Interviewer: The target is thioredoxin from Clostridium, with this sequence: MIQEINDKSFVNVISNSKKVVVVDFWATWCEPCKMIAPILEEIAGELKESLEIIKINDDKNREAVDKYGISNIPTMLIFKNGELQESLTGFNPKNKLKEVFSKYI

The starting design is a 79-residue minibinder: EEFTMEDFRELVRRLRRGERLSREELERLFRWFREKVRNNEVSEEMAQAMMELWVYYRFNGMPKGEYRKDRYYEYYYRR

Predicted starting complex, target first:
């Protein structure tokens, strides 16, 4: 189950994780975001030793959105050692997501 | 009536020509696509086309019949 976080916990989660952290920006009105969610659950299970996937509601967490310039959703930010490595925007199929995420694990 | 990949491609061609799809056509398309996502059968072609469709209706509104019930609250403040 992918954990949902907020602005207050965002920095701590990113900074304290020993794994690659993927942050999924989503919203309730975003149909592609909802369609990608089960794909992310599968990937999280398959790569659990090396990767942590978390999600953050775009509408409710304006600090993270503003800090990283999130203008379109779904957007996924990939962090390693607390540092942003790459962002991925739009609906992407599972094989593409795993390929991109695997670059950093 | 079974929706196929050719049906999908035809709806995408119509959208790219500027045609507005009906609510019923969109519901069939989204049901089909959701099943493809569930089965991990989505190609990059399908993903790109669906994003084009989603962007189109984001700016032009969904057909009457209320496919996405909460879009009015969130949609206009993101762009």

How does it sit?

Designer: Binder helices 2 and 3 cover a largely hydrophobic patch, with F33, V37, A47, M51 and W54 spread over the target's P32, M35, I39 and F91. In helix 4, binder R78 forms a salt bridge with target D58. Nothing here is measured: every structure and binding effect is a prediction.

Interviewer: Binder E74, in helix 4, grazes target W29. What would you expect from E74N?

Designer: Roughly unchanged binding, so the starting design remains the template for the next mutant. The pose shifts and the asparagine brushes target N72, apparently trading one marginal contact for another.

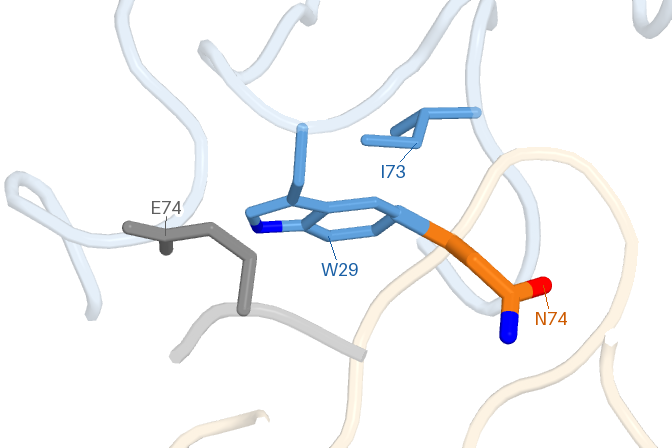
E74N near target W29 and I73, with the old side chain gray, the new one orange and the target's residues blue. These views use one predicted model apiece and draw its polar contacts as dashes; a bond that most other predictions lack is treated as absent in the text.

Interviewer: Binder S43, in a loop, skims target P93. In helix 3, E44 rests on that proline and M51 on target P32, G90 and F91. Would S43L+E44M+M51Y help or hurt?

Designer: Hurt badly, by prediction. No reliable bound arrangement emerges. A rigid tyrosine may not fit where flexible methionine does, but the three mutations can't be separated.

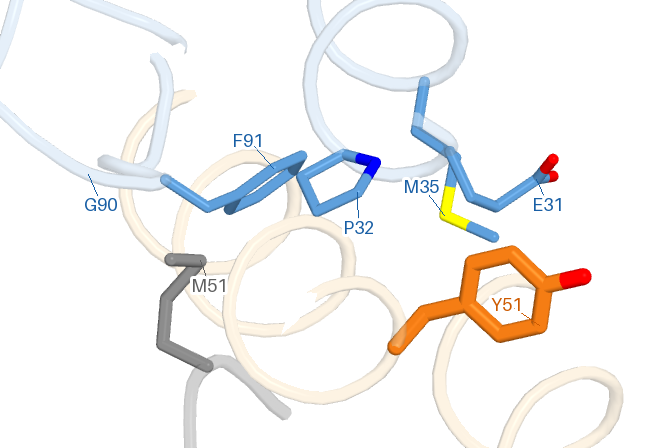
M51Y with target E31, P32, M35, G90 and F91.

Interviewer: Binder F33, in helix 2, lies against target M35 and F91. Is F33K tolerated?

Designer: No, predicted affinity falls sharply, and the binder finds no convincing placement. Lysine probably puts a charge where those greasy side chains need a nonpolar partner.

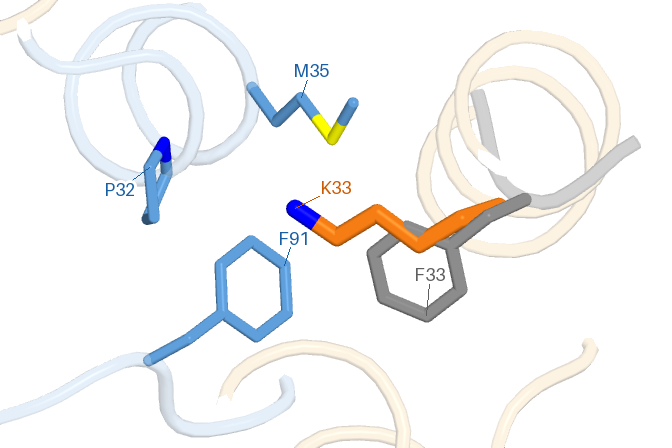
F33K with target P32, M35 and F91.

Interviewer: Binder D70 sits in a loop, with no lasting target contact. Is D70E likely to hurt?

Designer: No, it should help, and this mutant becomes the template. The glutamate makes no lasting contact either, but the pose moves. Binder M50 gains target F91, M51 leaves target G90, and E44 reaches target K96 while nearing the like-charged E99. Any benefit seems indirect.

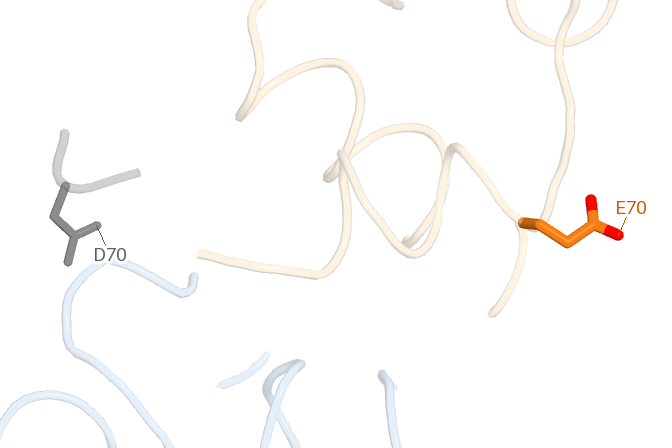
D70E, with no target residue close enough to draw.

Interviewer: Binder M50 and M51 both touch target P32 and F91. R79, at the binder's tail, lies on target W29 and pairs with D59. Is M50S+M51Q+R79I favourable or unfavourable?

Designer: Strongly unfavourable in the prediction, with no dependable complex. Two hydrophobic contacts turn polar and a salt bridge becomes impossible, and any of that could contribute.

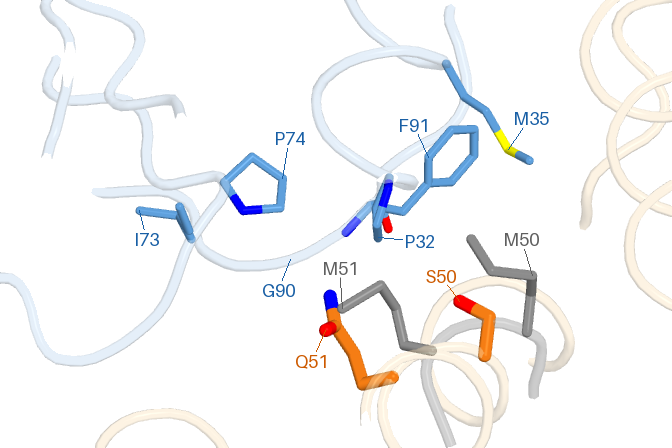
M50S and M51Q with target P32, M35, I73, P74, G90 and F91.

Interviewer: Binder E44 meets target P93 and K96, A47 sits against target F91, and R79 still holds target W29 and D59. What do you expect from E44V+A47Y+R79E?

Designer: Much weaker binding, with no trustworthy pose. Tyrosine may crowd the space alanine fills, and glutamate at 79 could repel target D59, though neither is isolated.

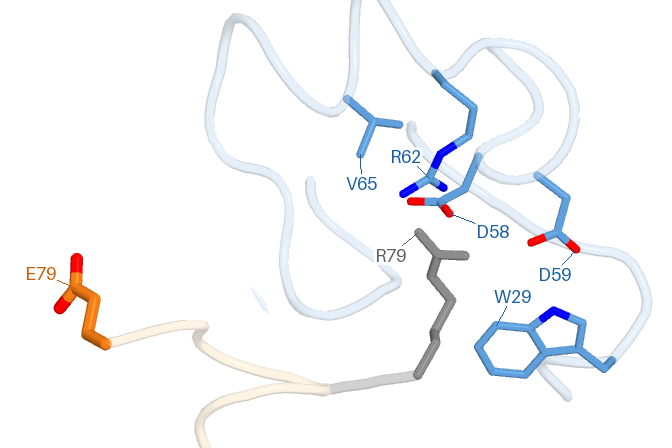
R79E with target W29, D58, D59, R62 and V65.

Interviewer: Binder F30, in helix 2, just reaches target M35. E44 lies on target P93 and K96, and R78 now has no stable partner. Does F30R+E44D+R78Y help or hurt?

Designer: It's predicted to hurt. R30 forms a salt bridge with target E31, but D44 only skims target P93 and Y78 stays unengaged. The pose shifts, separating binder M50 from target F91, Y77 from target N72 and R79 from target D59. The new ion pair apparently can't cover those losses.

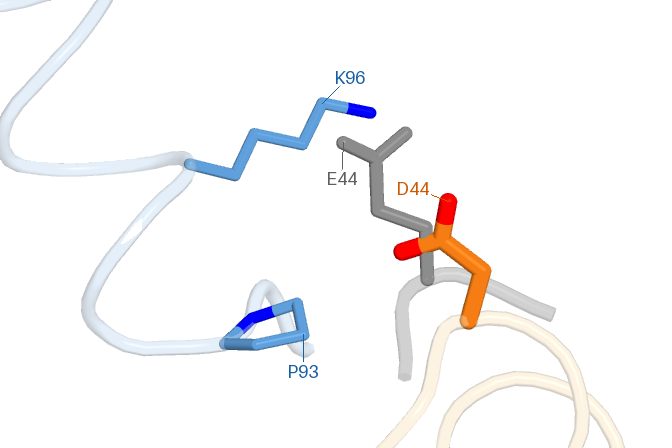
E44D with target P93 and K96.

Interviewer: Binder M50 touches target P32 and F91, E70 has no regular contact, and Y77, in helix 4, leans on target N72. Is M50L+E70S+Y77L tolerated?

Designer: Yes, and predicted affinity even improves, making this the template. L50 settles against target M35 and F91, while S70 and L77 have no firm partners. In the shifted pose, binder W54 gains target W29, and R71 pairs with target D58, though near the like-charged R62. Binder E44 leaves target K96 and E99, and R79 loses its salt bridge. Leucine plausibly suits the nonpolar patch, but no single mutation can take the credit.

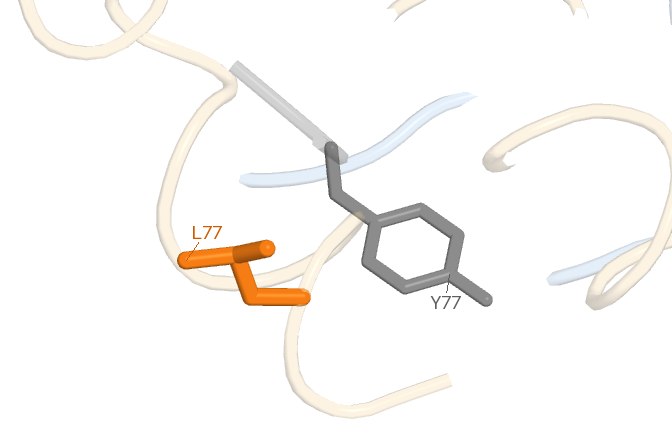
Y77L, with no target residue near enough to show.

Interviewer: Binder M51 lies on target P32 and F91. Is M51T alone likely to hurt?

Designer: Yes, the predicted loss is large. Threonine hydrogen-bonds to the backbone of target F91 but gives up methionine's packing, while binder E44 loses target P93 and L50 loses target M35. A long, adaptable nonpolar chain seems to matter more here than a hydrogen bond.

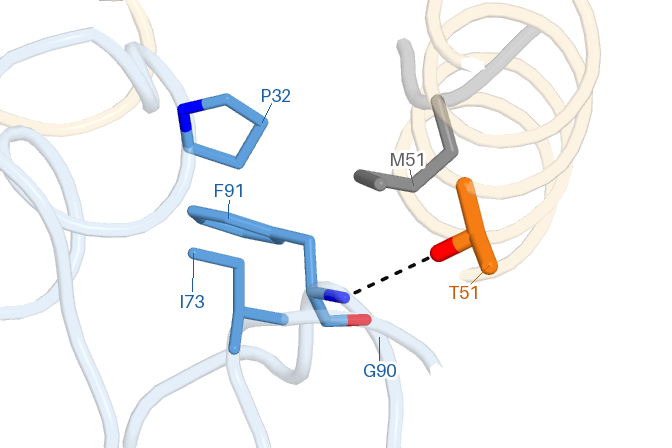
M51T with target P32, I73, G90 and F91.

Interviewer: Binder Y72, in helix 4, contacts target W29, D58, S71 and N72, and hydrogen-bonds to that aspartate. Is Y72F favourable or unfavourable?

Designer: Neither; it looks neutral in the prediction, and the template stays. Phenylalanine keeps no consistent contact, while binder E44 regains target K96. The contacts don't explain why so much can go at so little cost.

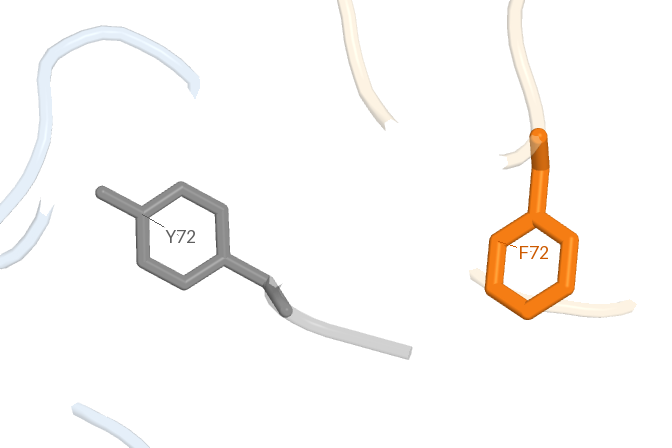
Y72F, with no target residue within drawing range.

Interviewer: Binder F33 covers target M35 and F91, loop residue N40 brushes target K94 and N95, and Y72 sits as before. What would you expect from F33I+N40Q+Y72F?

Designer: Far weaker binding. I33 keeps target M35 but loses F91, and F72 holds only target W29. Q40 touches target K94 and hydrogen-bonds to target E42, and binder Y75 takes over the bond to target D58. Binder V42 and E44 both leave target P93. Since Y72F alone is neutral, suspicion falls on the other two, perhaps especially the lost ring at 33.

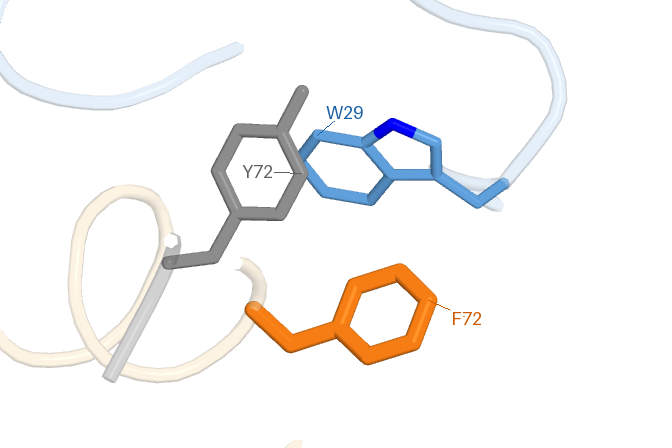
Y72F with target W29.

Interviewer: Again take binder Y72, with its hydrogen bond to target D58. Would Y72H help or hurt?

Designer: Neither, really, as modelled, so it isn't kept. Histidine lies against target W29, S71 and N72 and hydrogen-bonds to the backbone of the latter two. The position seems to accept various rings without needing the bond to the aspartate.

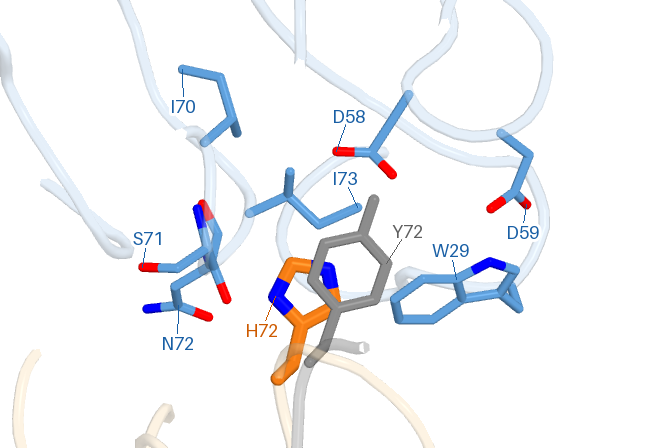
Y72H with target W29, D58, D59, I70, S71, N72 and I73.

Interviewer: Binder L50 touches target M35 and F91, M51 touches target P32 and F91, and Y72 sits by target W29 and D58. Is L50N+M51F+Y72F tolerated?

Designer: No, predicted affinity drops steeply, and no credible pose remains. The likelier causes are a polar asparagine on the hydrophobic patch, a stiff ring at 51, or both.

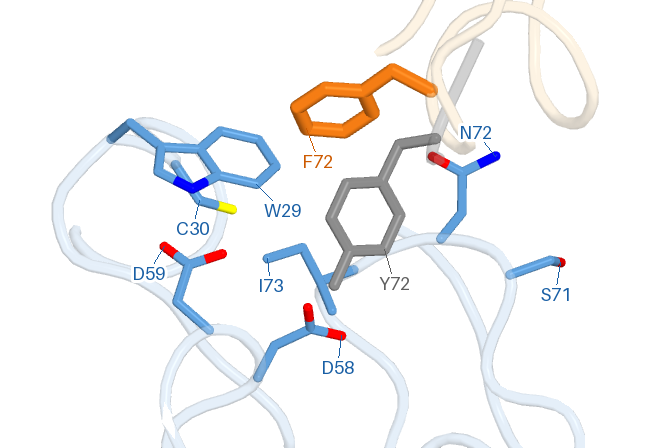
Y72F with target W29, C30, D58, D59, S71, N72 and I73.

Interviewer: Binder F30 now rests on target M35. Is F30Y likely to hurt?

Designer: Yes, the prediction is weaker binding. Tyrosine keeps target M35 and adds E31, but binder W54 loses that glutamate. Binder L50 gains target P32 and Y76 gains target N72, without making up the difference. Perhaps the hydroxyl disturbs the fit around binder W54.

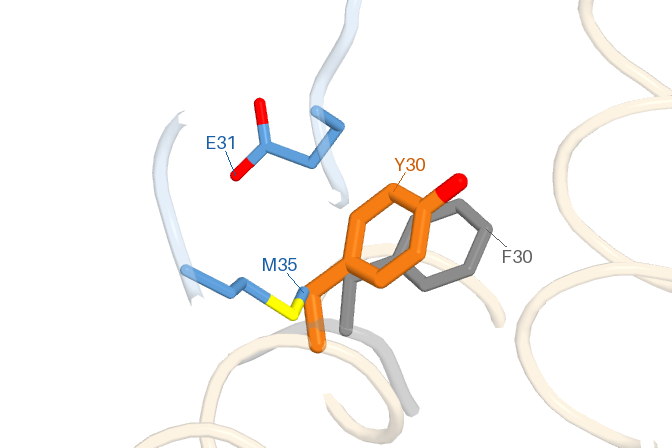
F30Y with target E31 and M35.

Interviewer: Binder Y75, in helix 4, lies against target N72. Is Y75Q favourable or unfavourable?

Designer: It's predicted to be neutral, leaving the template as it is. Glutamine only grazes target N72, and binder V37 picks up target M35. The ring probably contributes little at this edge.

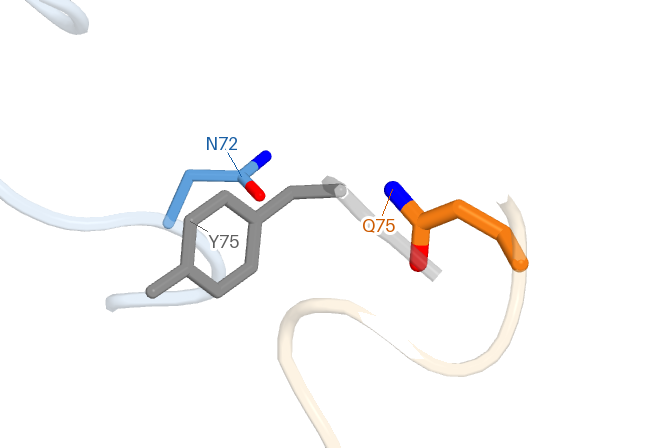
Y75Q with target N72.

Interviewer: Binder R58, in helix 3, makes glancing contact with target W29. What do you expect from R58L?

Designer: Much stronger binding, and this becomes the template. Leucine sits properly against target W29, and binder Y67 joins it there. Binder V37 gains target M35 and R71 hydrogen-bonds to the backbone of target I70, while Y75 leaves target N72. A compact hydrophobic side chain probably fits the tryptophan's ring better than a long charged one.

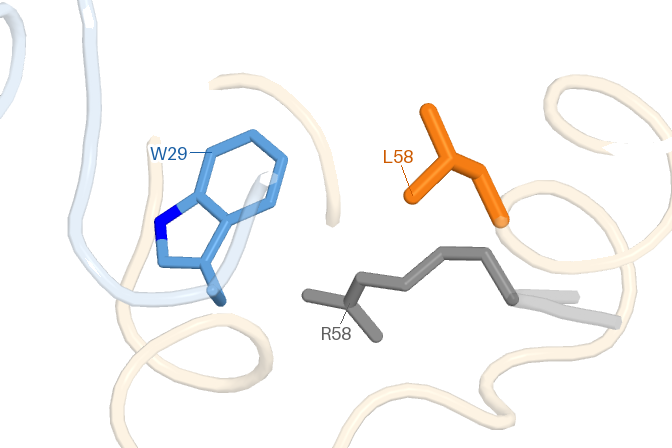
R58L with target W29.

Interviewer: Binder F30 still touches target M35. Would F30L help or hurt?

Designer: Hurt, and heavily, according to the prediction. Leucine keeps target M35, yet binder Y67 comes off target W29. That hardly explains so large a drop, though phenylalanine's shape may help position its neighbours.

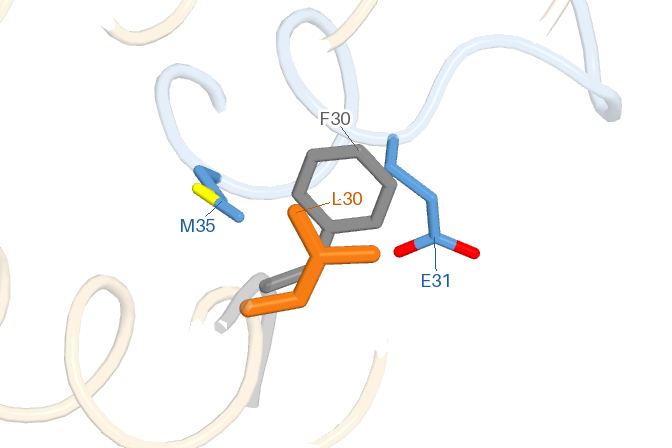
F30L with target E31 and M35.

Interviewer: Binder L58 lies against target W29. Is L58Y tolerated?

Designer: No, much of the predicted affinity goes. Tyrosine still touches target W29, and binder Y75 and Y76 gain target N72. But binder Y67 loses the tryptophan, V37 loses target M35, and Y72 no longer presses against target D58. The larger ring probably displaces the surrounding contacts.

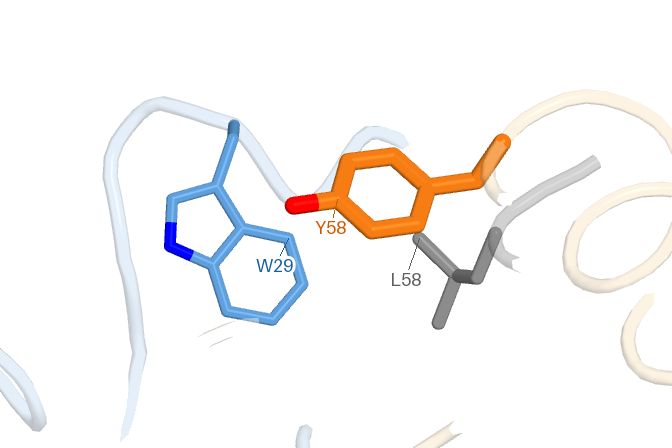
L58Y with target W29.

Interviewer: Which design comes out best overall?

Designer: The one carrying M50L+R58L+D70S+Y77L relative to the start. It has a confidently modelled interface and is predicted to bind far better: EEFTMEDFRELVRRLRRGERLSREELERLFRWFREKVRNNEVSEEMAQALMELWVYYLFNGMPKGEYRKSRYYEYYLRR

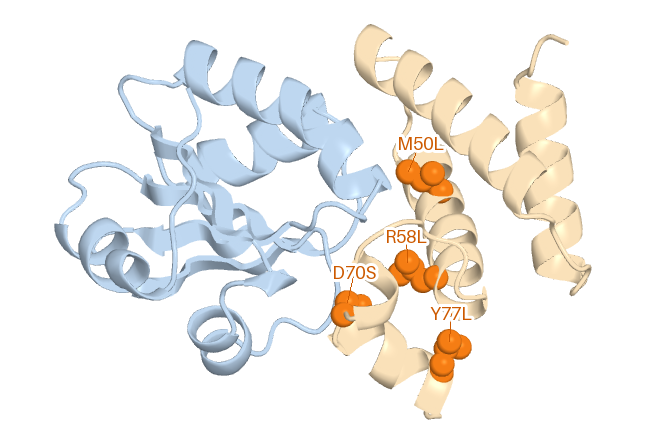
The whole final complex, with the target pale blue, the binder pale orange and side chains that differ from the start as orange spheres.

Interviewer: So what does this target want from a binder?

Designer: The predictions favour nonpolar cover over the target's P32, M35 and F91. On the binder, that means phenylalanine at 30 and 33, methionine at 51 and leucine at 50, supported by V37 and A47. They also favour enclosing target W29, with leucine at binder 58 alongside W54, Y67 and Y72. At the rim, binder R34 pairs with target E31 and R71 with target D58, though neither is varied here. Binder positions 72, 74 and 75 look more forgiving.

They disfavour charge at binder 33, a short polar residue at 51, arginine or tyrosine at 58, and even modest changes at 30. Mutants with polar residues at 50 or rings at 47 or 51 also fare poorly, though always with other mutations present. A new hydrogen bond or salt bridge isn't predicted to pay for disrupted hydrophobic packing.